# Sequence changes in a minibinder against a Lichenihabitans virulence factor

The target was a virulence factor from Lichenihabitans, possibly a single domain of it.

Target sequence: MADLYVLSWRDIPAQVIVRDGLRTITRDLPKRFSDAIGRAASREGPAGIDDDPSQWRESAARRCSDDLEAAARDAIDEIERNYDGKMLAELSAAAGHSRPLTLR

Starting binder sequence: SERLQRLLDFEKKLKEQAPKMKDAYDKDKIIKLIPVITQFDVEELKVVIPMIEGLAEEYAKAGDKDKAEALKRLAKFSKKLLEKKKAQQ

Here is the predicted structure of the unmutated complex.
């Protein structure tokens, strides 16, 4: 059994990490996610993704199979389905925060 | 050991990405390094920080101010992370 978790900048996913105690693999999400992070971070001036470590967040780990590459691929597919272009645009406009009522 | 291999993998990745930085704020290259840095524990960060600072100094001596500045920012980020993780011990 292995553990899988997602590393995000604020609420925007950046990487999937899968670890079985002997190996750790990481897989970047497609470029549209890092582009969204870049846009979100730019809304707060020249301070960027390298300013505040507390903005980088890890999800709770979940158990997955020992096929680390398949587990990572499946997780990325799930994230891509859950984060379409509209959602990423909204996250970027809200500086990376996923508050549903951010316009209030 | 696994710890040593993780540090060697980071050094390789650092040396692969740093020459490709276009300027001091090249987010595309930095975003590939930060996730790896966030996974290091206190003892690993104590090794990683001088590694980044050493490379920054090499670029500074070569006159590449932009890459030196980008790496100094990354070292500062890593130092803040180290302090955060020490507080959690």
């Amino acid at each position: 059994m292995a553990d899988l978790y997602v590393l995000s900048w604020r609420d925007i996913p950046a990487q999937v990490i899968v670890r079985d105690g002997l190996r750790t693999i990481t897989r970047d999400l497609p470029k549209r996610f890092s582009d969204a992070i870049g846009r979100a971070a730019s809304r707060e001036g020249p301070a960027g993704i390298d300013d505040d470590p507390s903005q980088w967040r890890e999800s709770a780990a979940r158990r997955c199979s020992d096929d680390l590459e398949a587990a990572a691929r499946d997780a990325i597919d799930e994230i891509e389905r859950n984060y379409d272009g509209k959602m990423l645009a909204e996250l970027s406009a809200a500086a990376g925060h996923s508050r549903p009522l951010t316009l209030r | 050991s696994e710890r040593l291999q993780r540090l060697l993998d980071f050094e390789k990745k650092l040396k692969e990405q740093a020459p490709k930085m276009k300027d001091a704020y090249d987010k595309d290259k930095i975003i590939k390094l930060i996730p790896v840095i966030t996974q290091f524990d206190v003892e690993e960060l104590k090794v990683v920080i001088p590694m980044i600072e050493g490379l920054a100094e090499e670029y500074a001596k070569a006159g590449d101010k932009d890459k030196a500045e980008a790496l100094k920012r990354l070292a500062k980020f890593s130092k803040k992370l180290l302090e955060k993780k020490k507080a959690q011990q």

All structures here were predicted, and every shift in binding was computed from them rather than measured.

Variant 1. The change p.Phe77Leu replaced a ring in binder helix 4 that lay against target Asp50, Asp52, Pro53 and Trp56. Predicted affinity fell steeply, and the starting design remained the parent sequence. The variant could not be placed reliably on the target. Leucine is hydrophobic but smaller and not flat, which suggested that hydrophobicity alone was insufficient here.

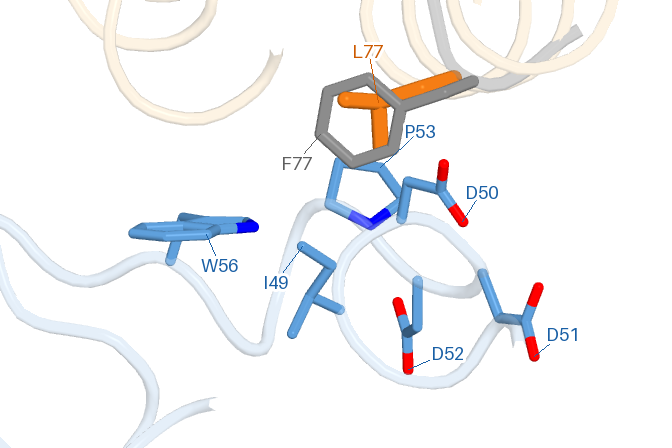
The change p.Phe77Leu, with the old side chain in gray, the new one in orange, and target residues including Asp50, Pro53 and Trp56 in blue. Here and below, any dashes link polar atoms that lie close in one sampled model; the discussion ignores those that don't recur across predictions.

Variant 2. In helix 4, p.Lys84Arg exchanged a lysine that only grazed target Pro53 and Ser54. Predicted affinity was essentially unchanged, so the change was not kept. Arginine settled more closely against both residues, but this extra contact, probably at the rim of the interface, seemed to be worth little.

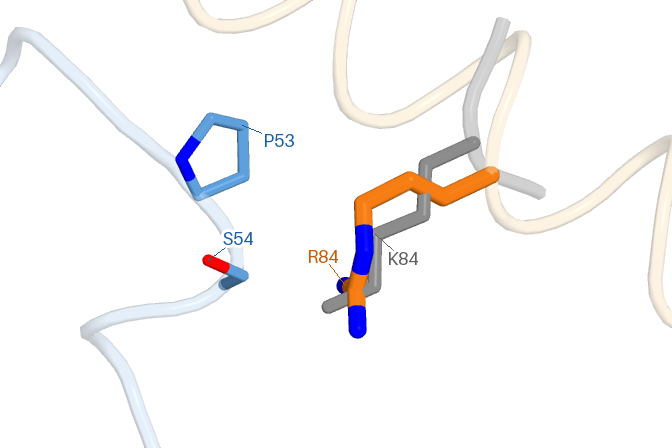
The change p.Lys84Arg beside target Pro53 and Ser54.

Variant 3. The change p.Arg73Tyr replaced a helix 4 arginine that rested on target Asp50 and formed a salt bridge with it. The result was a much poorer predicted binder. Tyrosine touched target Ile49, Asp50 and Asp51 and hydrogen-bonded to the backbone of Ile49 and Asp50, while binder Ile34 and Phe77 lost contact with Asp50. The new bonds apparently could not repay the lost charge pairing and disturbed packing.

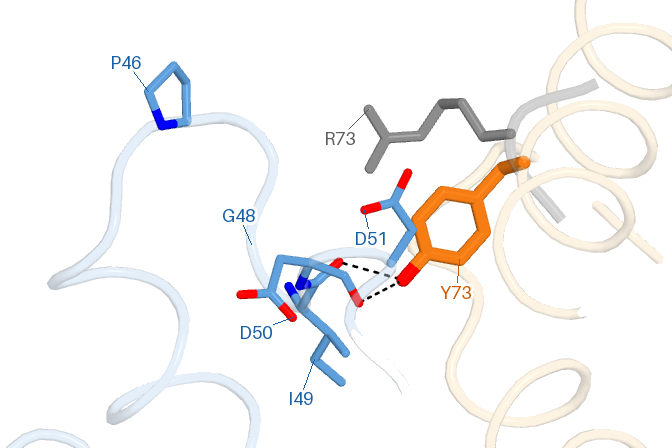
The change p.Arg73Tyr with target Ile49, Asp50 and Asp51.

Variant 4. This variant combined p.Lys27Leu in helix 2 with p.Lys80Phe in helix 4. Binder Lys27 had touched target Gly38, while Lys80 had met target Pro53 and hydrogen-bonded to the Asp51 backbone. Predicted affinity fell sharply. No dependable binding arrangement emerged. Phenylalanine's side chain cannot supply that hydrogen bond, which may have mattered, but the effects of the changes could not be separated.

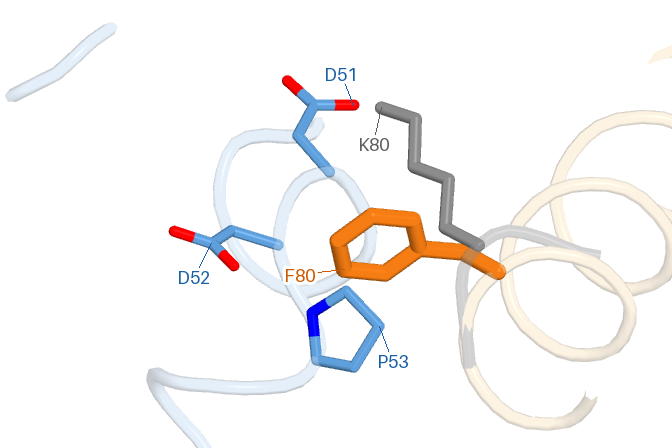
The change p.Lys80Phe near target Asp51, Asp52 and Pro53.

Variant 5. With p.Arg73Ile, a branched hydrophobic residue took the place of the arginine paired with target Asp50. This was a poorer predicted binder. Isoleucine still touched Asp50 but offered no salt bridge, and binder Ile34 lost its contacts with target Ile49 and Asp50. Covering an aspartate without matching its charge was probably unfavorable.

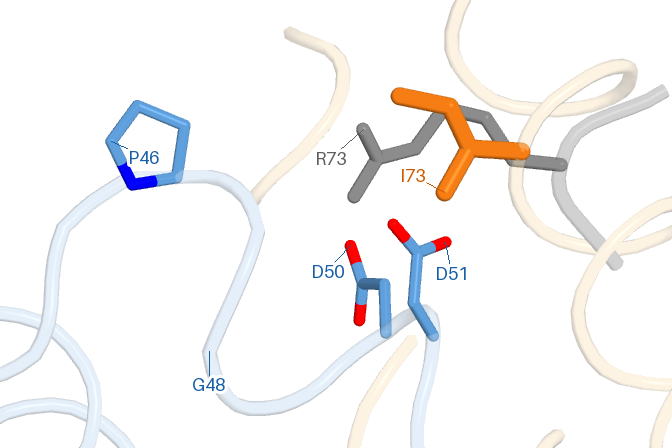
The change p.Arg73Ile with target Pro46, Asp50 and Asp51.

Variant 6. Helix 2 received both p.Ile30Val and p.Thr38Lys. Binder Ile30 had rested on target Ile49, and Thr38 had skimmed target Leu7, Trp56 and Glu58. Predicted affinity fell. The shorter valine left Ile49 and only brushed target Asp50, while the lysine lay against Trp56 and hydrogen-bonded to its backbone. Lost hydrophobic contact may have outweighed that gain, although either change could have been responsible.

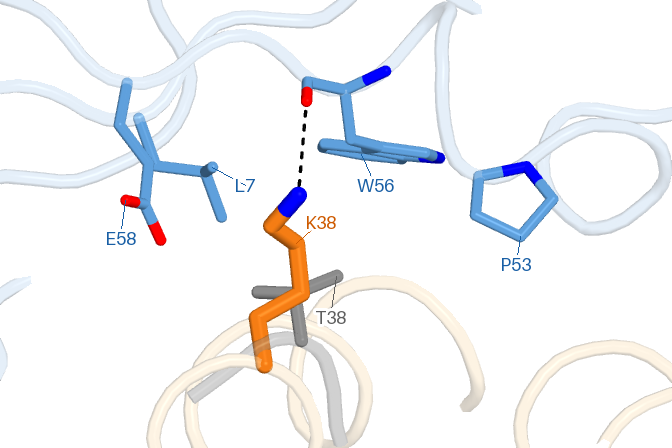
The change p.Thr38Lys among target Leu7, Trp56 and Glu58.

Variant 7. The change p.Lys27Asn put a short, neutral amide in place of the helix 2 lysine that touched target Gly38. Predicted affinity rose, and this variant became the parent sequence. Asparagine lay against target Ile49, binder Tyr25 reached target Pro46, and binder Arg6 no longer sat near the like charge of target Arg19. The shorter side chain may have fitted the target loop better, though similar shifts had also appeared in poorer predicted binders.

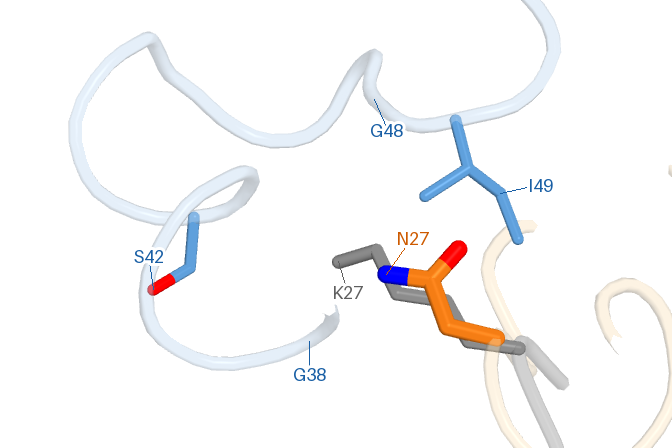
The change p.Lys27Asn near target Gly38, Ser42 and Ile49.

Variant 8. In helix 2, p.Pro35Leu replaced a proline that, in the parent sequence, contacted target Leu7, Gln15 and Trp56. The variant was a better predicted binder, and the change was carried forward. Leucine had the same partners, so the contacts alone did not explain the gain. It may have filled the space more fully or steadied the helix, since proline lacks the backbone amide hydrogen used in helical hydrogen bonds.

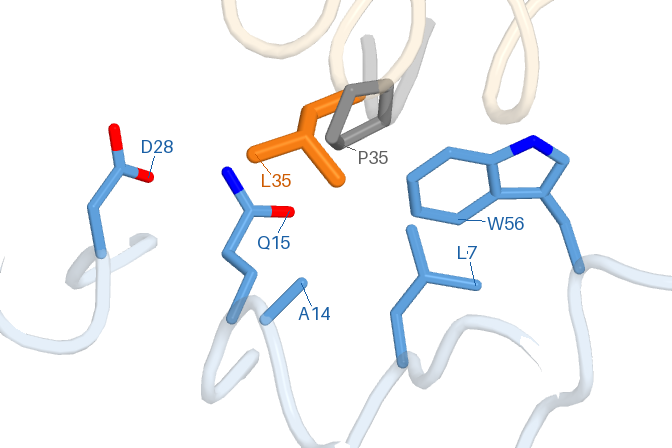
The change p.Pro35Leu with target Leu7, Gln15 and Trp56.

Variant 9. The change p.Phe77Lys introduced a positive charge where the binder's ring had met target Asp50, Pro53 and Trp56. A large fall in predicted affinity followed. There was no trustworthy bound structure to inspect. Despite the nearby aspartates, a flexible charged chain seemed a poor substitute for an aromatic face against proline and tryptophan.

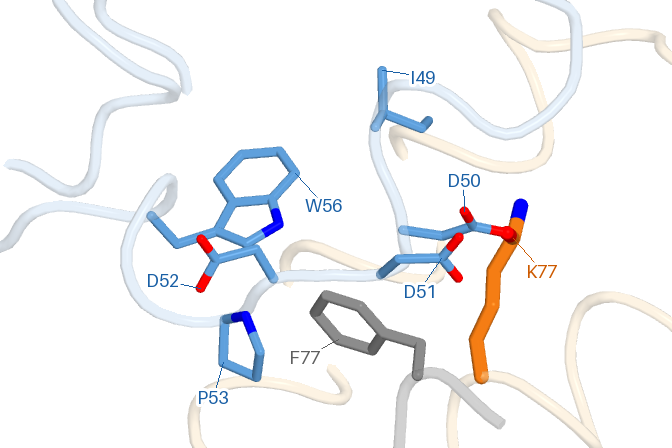
The change p.Phe77Lys beside target Asp50, Pro53 and Trp56.

Variant 10. Here p.Phe77Arg was paired with p.Lys84Tyr in helix 4. The phenylalanine had bordered target Asp50, Pro53 and Trp56, and the lysine had lightly touched target Pro53 and Ser54. Together they made a far poorer predicted binder. Arginine retained only Asp50, tyrosine scarcely reached Pro53, and binder Asn27 and Ile30 came away from target Ile49. Loss of the ring at position 77 was the likelier cause, given the earlier single changes there.

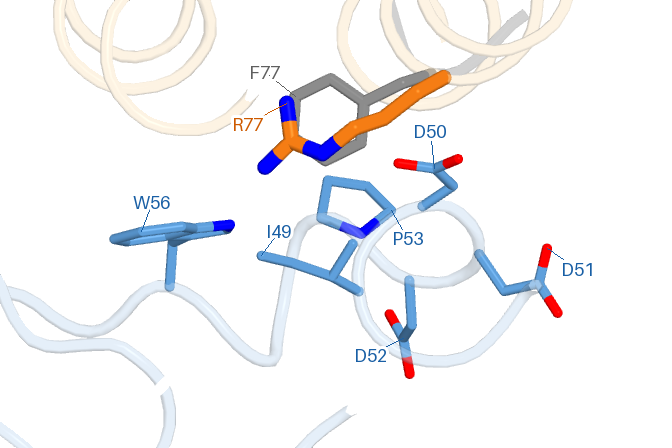
The change p.Phe77Arg with target Asp50, Pro53 and Trp56.

Variant 11. The change p.Lys84Arg was made again, now in the parent sequence carrying Asn27 and Leu35, where the lysine still just grazed target Pro53 and Ser54. Predicted affinity held about level, and lysine stayed. Arginine leaned on Ser54 this time, again suggesting that closer contact here added little.

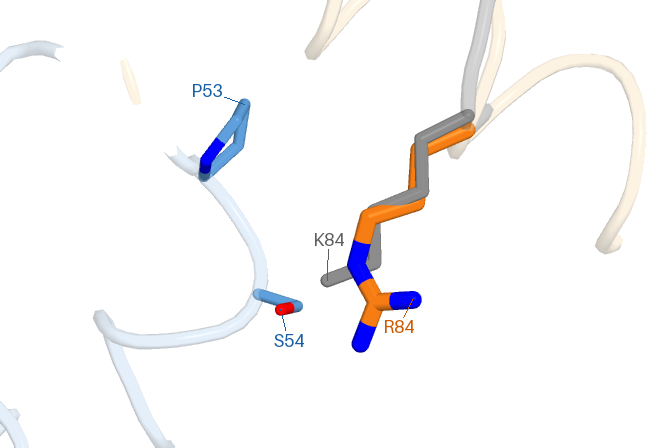
The change p.Lys84Arg next to target Pro53 and Ser54.

Variant 12. The changes p.Ile31Val and p.Arg73Lys came together. Binder Ile31, in helix 2, had sat among target Ser34, Ile37, Ile49 and Trp56, and Arg73 had paired with target Asp50. The variant was a poorer predicted binder. Valine no longer reached Ile37, whereas lysine preserved the salt bridge. A less well filled hydrophobic patch was a plausible cause, but lysine may also have been an imperfect substitute for arginine's broad charged group.

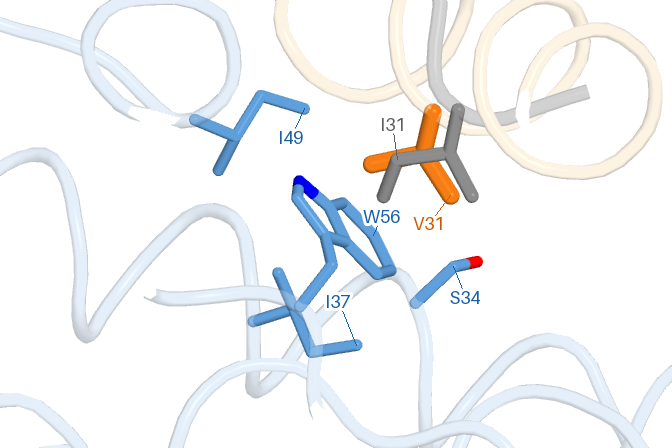
The change p.Ile31Val among target Ser34, Ile37, Ile49 and Trp56.

Variant 13. This variant joined p.Leu35Val, at a position touching target Leu7, Gln15 and Trp56, with p.Phe77Ile, at one touching target Asp50, Pro53 and Trp56. Its predicted affinity fell. Valine kept the leucine's partners, but isoleucine held only Asp50, and binder Asn27 and Ile30 lost target Ile49. The missing ring was a reasonable suspect, though both new residues branch close to the backbone and may have suited their helices less well.

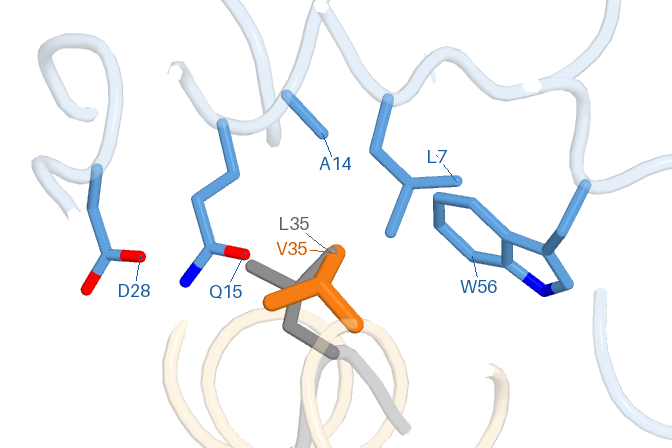
The change p.Leu35Val near target Leu7, Gln15 and Trp56.

Variant 14. The changes p.Ile31Asn and p.Arg73Val replaced the isoleucine lying among target Ser34, Ile37, Ile49 and Trp56 and the arginine bridging to target Asp50. Predicted affinity fell a long way. Asparagine kept only Trp56, valine made faint contact with target Asp51, and binder Asn27, Ile30 and Ile34 all parted from target Ile49. Losing hydrophobic packing and the salt bridge together probably explained the result, in unknown proportions.

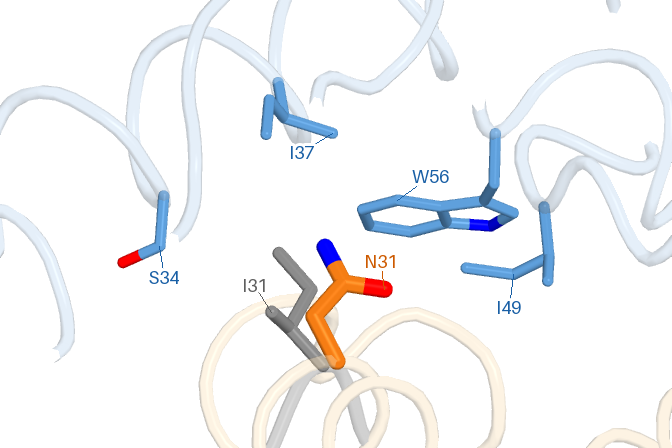
The change p.Ile31Asn with target Ser34, Ile37, Ile49 and Trp56.

Variant 15. In helix 1, p.Gln17Ala shortened a residue that had no consistent contact with the target. The variant was about as good a predicted binder as the parent sequence, which was retained. Alanine made no lasting contact either, and this helix-friendly residue presumably left the fold undisturbed.

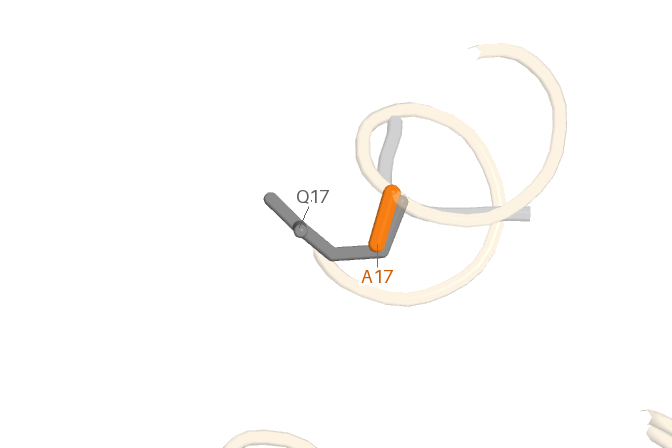
The change p.Gln17Ala, with no target residue near enough to be shown.

Variant 16. The change p.Asp28Glu in helix 2 accompanied p.Phe77Tyr. Binder Asp28 had hydrogen-bonded to target Ser34, and Phe77 had rested on target Asp50, Pro53 and Trp56. Predicted affinity hardly moved, and neither change was kept. Glutamate gave up the hydrogen bond and merely brushed target Lys31, while tyrosine preserved the ring's contacts. This fitted a preference for an aromatic residue at position 77, although opposing effects could have cancelled.

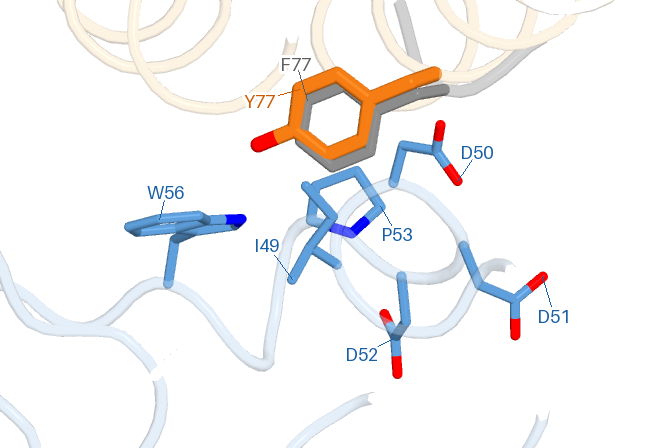
The change p.Phe77Tyr beside target Asp50, Pro53 and Trp56.

Variant 17. The change p.Arg73Tyr was repeated in the current parent sequence, where arginine still formed its salt bridge with target Asp50. It again gave a much poorer predicted binder. Tyrosine touched target Ala47 and hydrogen-bonded to the backbone of Ile49, Asp50 and Asp51, but binder Ile30 and Ile34 lost contacts with that loop. The ring seemed to gain its contacts at the expense of both the charge pair and the packing of helix 2.

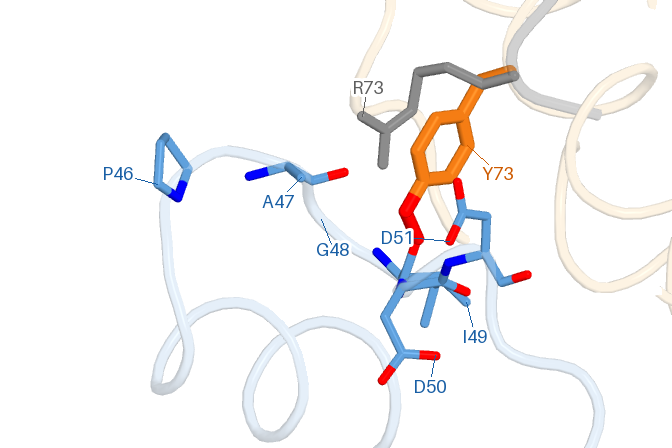
The change p.Arg73Tyr with target Ala47, Ile49, Asp50 and Asp51.

Variant 18. This variant combined p.Gln39Leu in helix 2 with p.Phe77Trp. The glutamine had hydrogen-bonded to target Tyr5, and the phenylalanine had contacted target Asp50, Pro53 and Trp56. Predicted affinity rose, and both changes entered the parent sequence. Leucine lay against target Thr26, while tryptophan kept the old ring's partners and added target Asp51 and Asp52. Elsewhere, binder Tyr25 gained target Ala47, and binder Leu35 lost target Leu7. The larger ring plausibly covered the loop better, but neither change was tested alone.

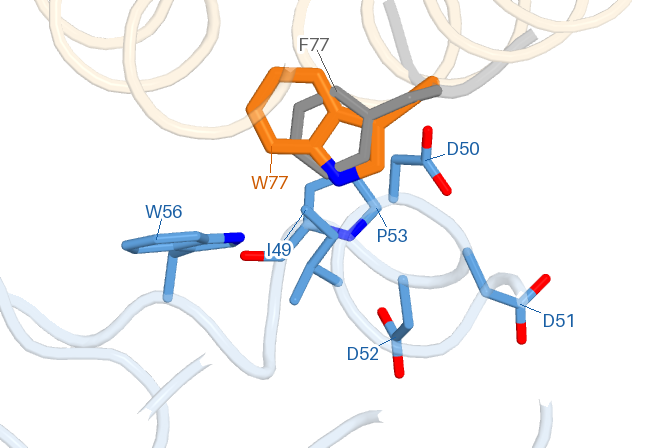
The change p.Phe77Trp with target Asp50, Asp51, Asp52, Pro53 and Trp56.

Variant 19. In helix 4, p.Lys80His replaced a lysine that touched target Pro53, formed a salt bridge with target Asp51 and hydrogen-bonded to that aspartate's backbone. This was a poorer predicted binder, so lysine remained. Histidine kept only the Pro53 contact. Being shorter and mostly uncharged at neutral pH, it probably lacked the reach and charge to engage Asp51.

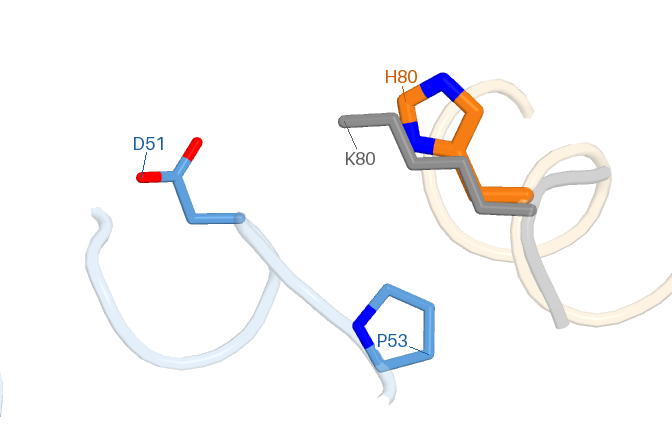
The change p.Lys80His near target Asp51 and Pro53.

The best design overall was variant 18, which carried p.Lys27Asn, p.Pro35Leu, p.Gln39Leu and p.Phe77Trp. It was a far better predicted binder than the starting design, and its interface was modelled with confidence.

Final binder sequence: SERLQRLLDFEKKLKEQAPKMKDAYDNDKIIKLILVITLFDVEELKVVIPMIEGLAEEYAKAGDKDKAEALKRLAKWSKKLLEKKKAQQ

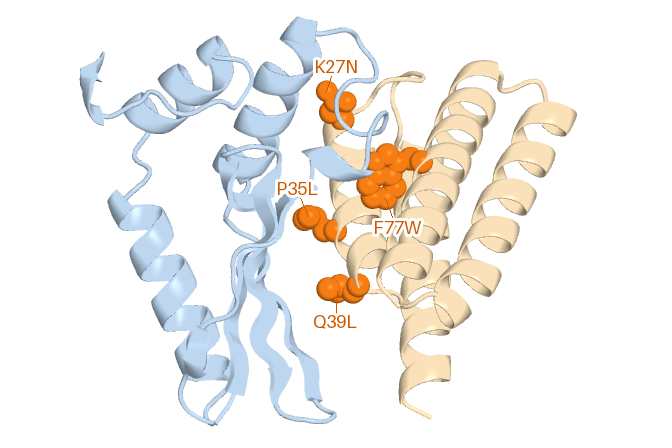
The whole final complex, with the target in pale blue, the binder in pale orange, and side chains that differ from the start as orange spheres.

The predictions favored a binder whose helices 2 and 4 met the target's loop from Pro46 to Asp52, together with its Pro53 and Trp56. On binder helix 2, they favored asparagine over lysine at position 27 and leucine over proline at 35. Binder isoleucines 30, 31 and 34 covered target Ile49, Asp50 and Trp56, and variants that shortened 30 or 31, or made 31 polar, lost predicted affinity, though always alongside another change. Leucine at binder position 39 was supported only in combination with tryptophan at 77.

On binder helix 4, the predictions favored an aromatic ring at position 77, flanked by long, positively charged side chains: Arg73 for target Asp50 and Lys80 for target Asp51. Arginine at binder position 84, like alanine at 17 in helix 1, made little difference. The changes to avoid, by these predictions, were a non-aromatic residue at 77 and an uncharged one at 73 or 80, even when, as with tyrosine at 73, the replacement made new contacts of its own.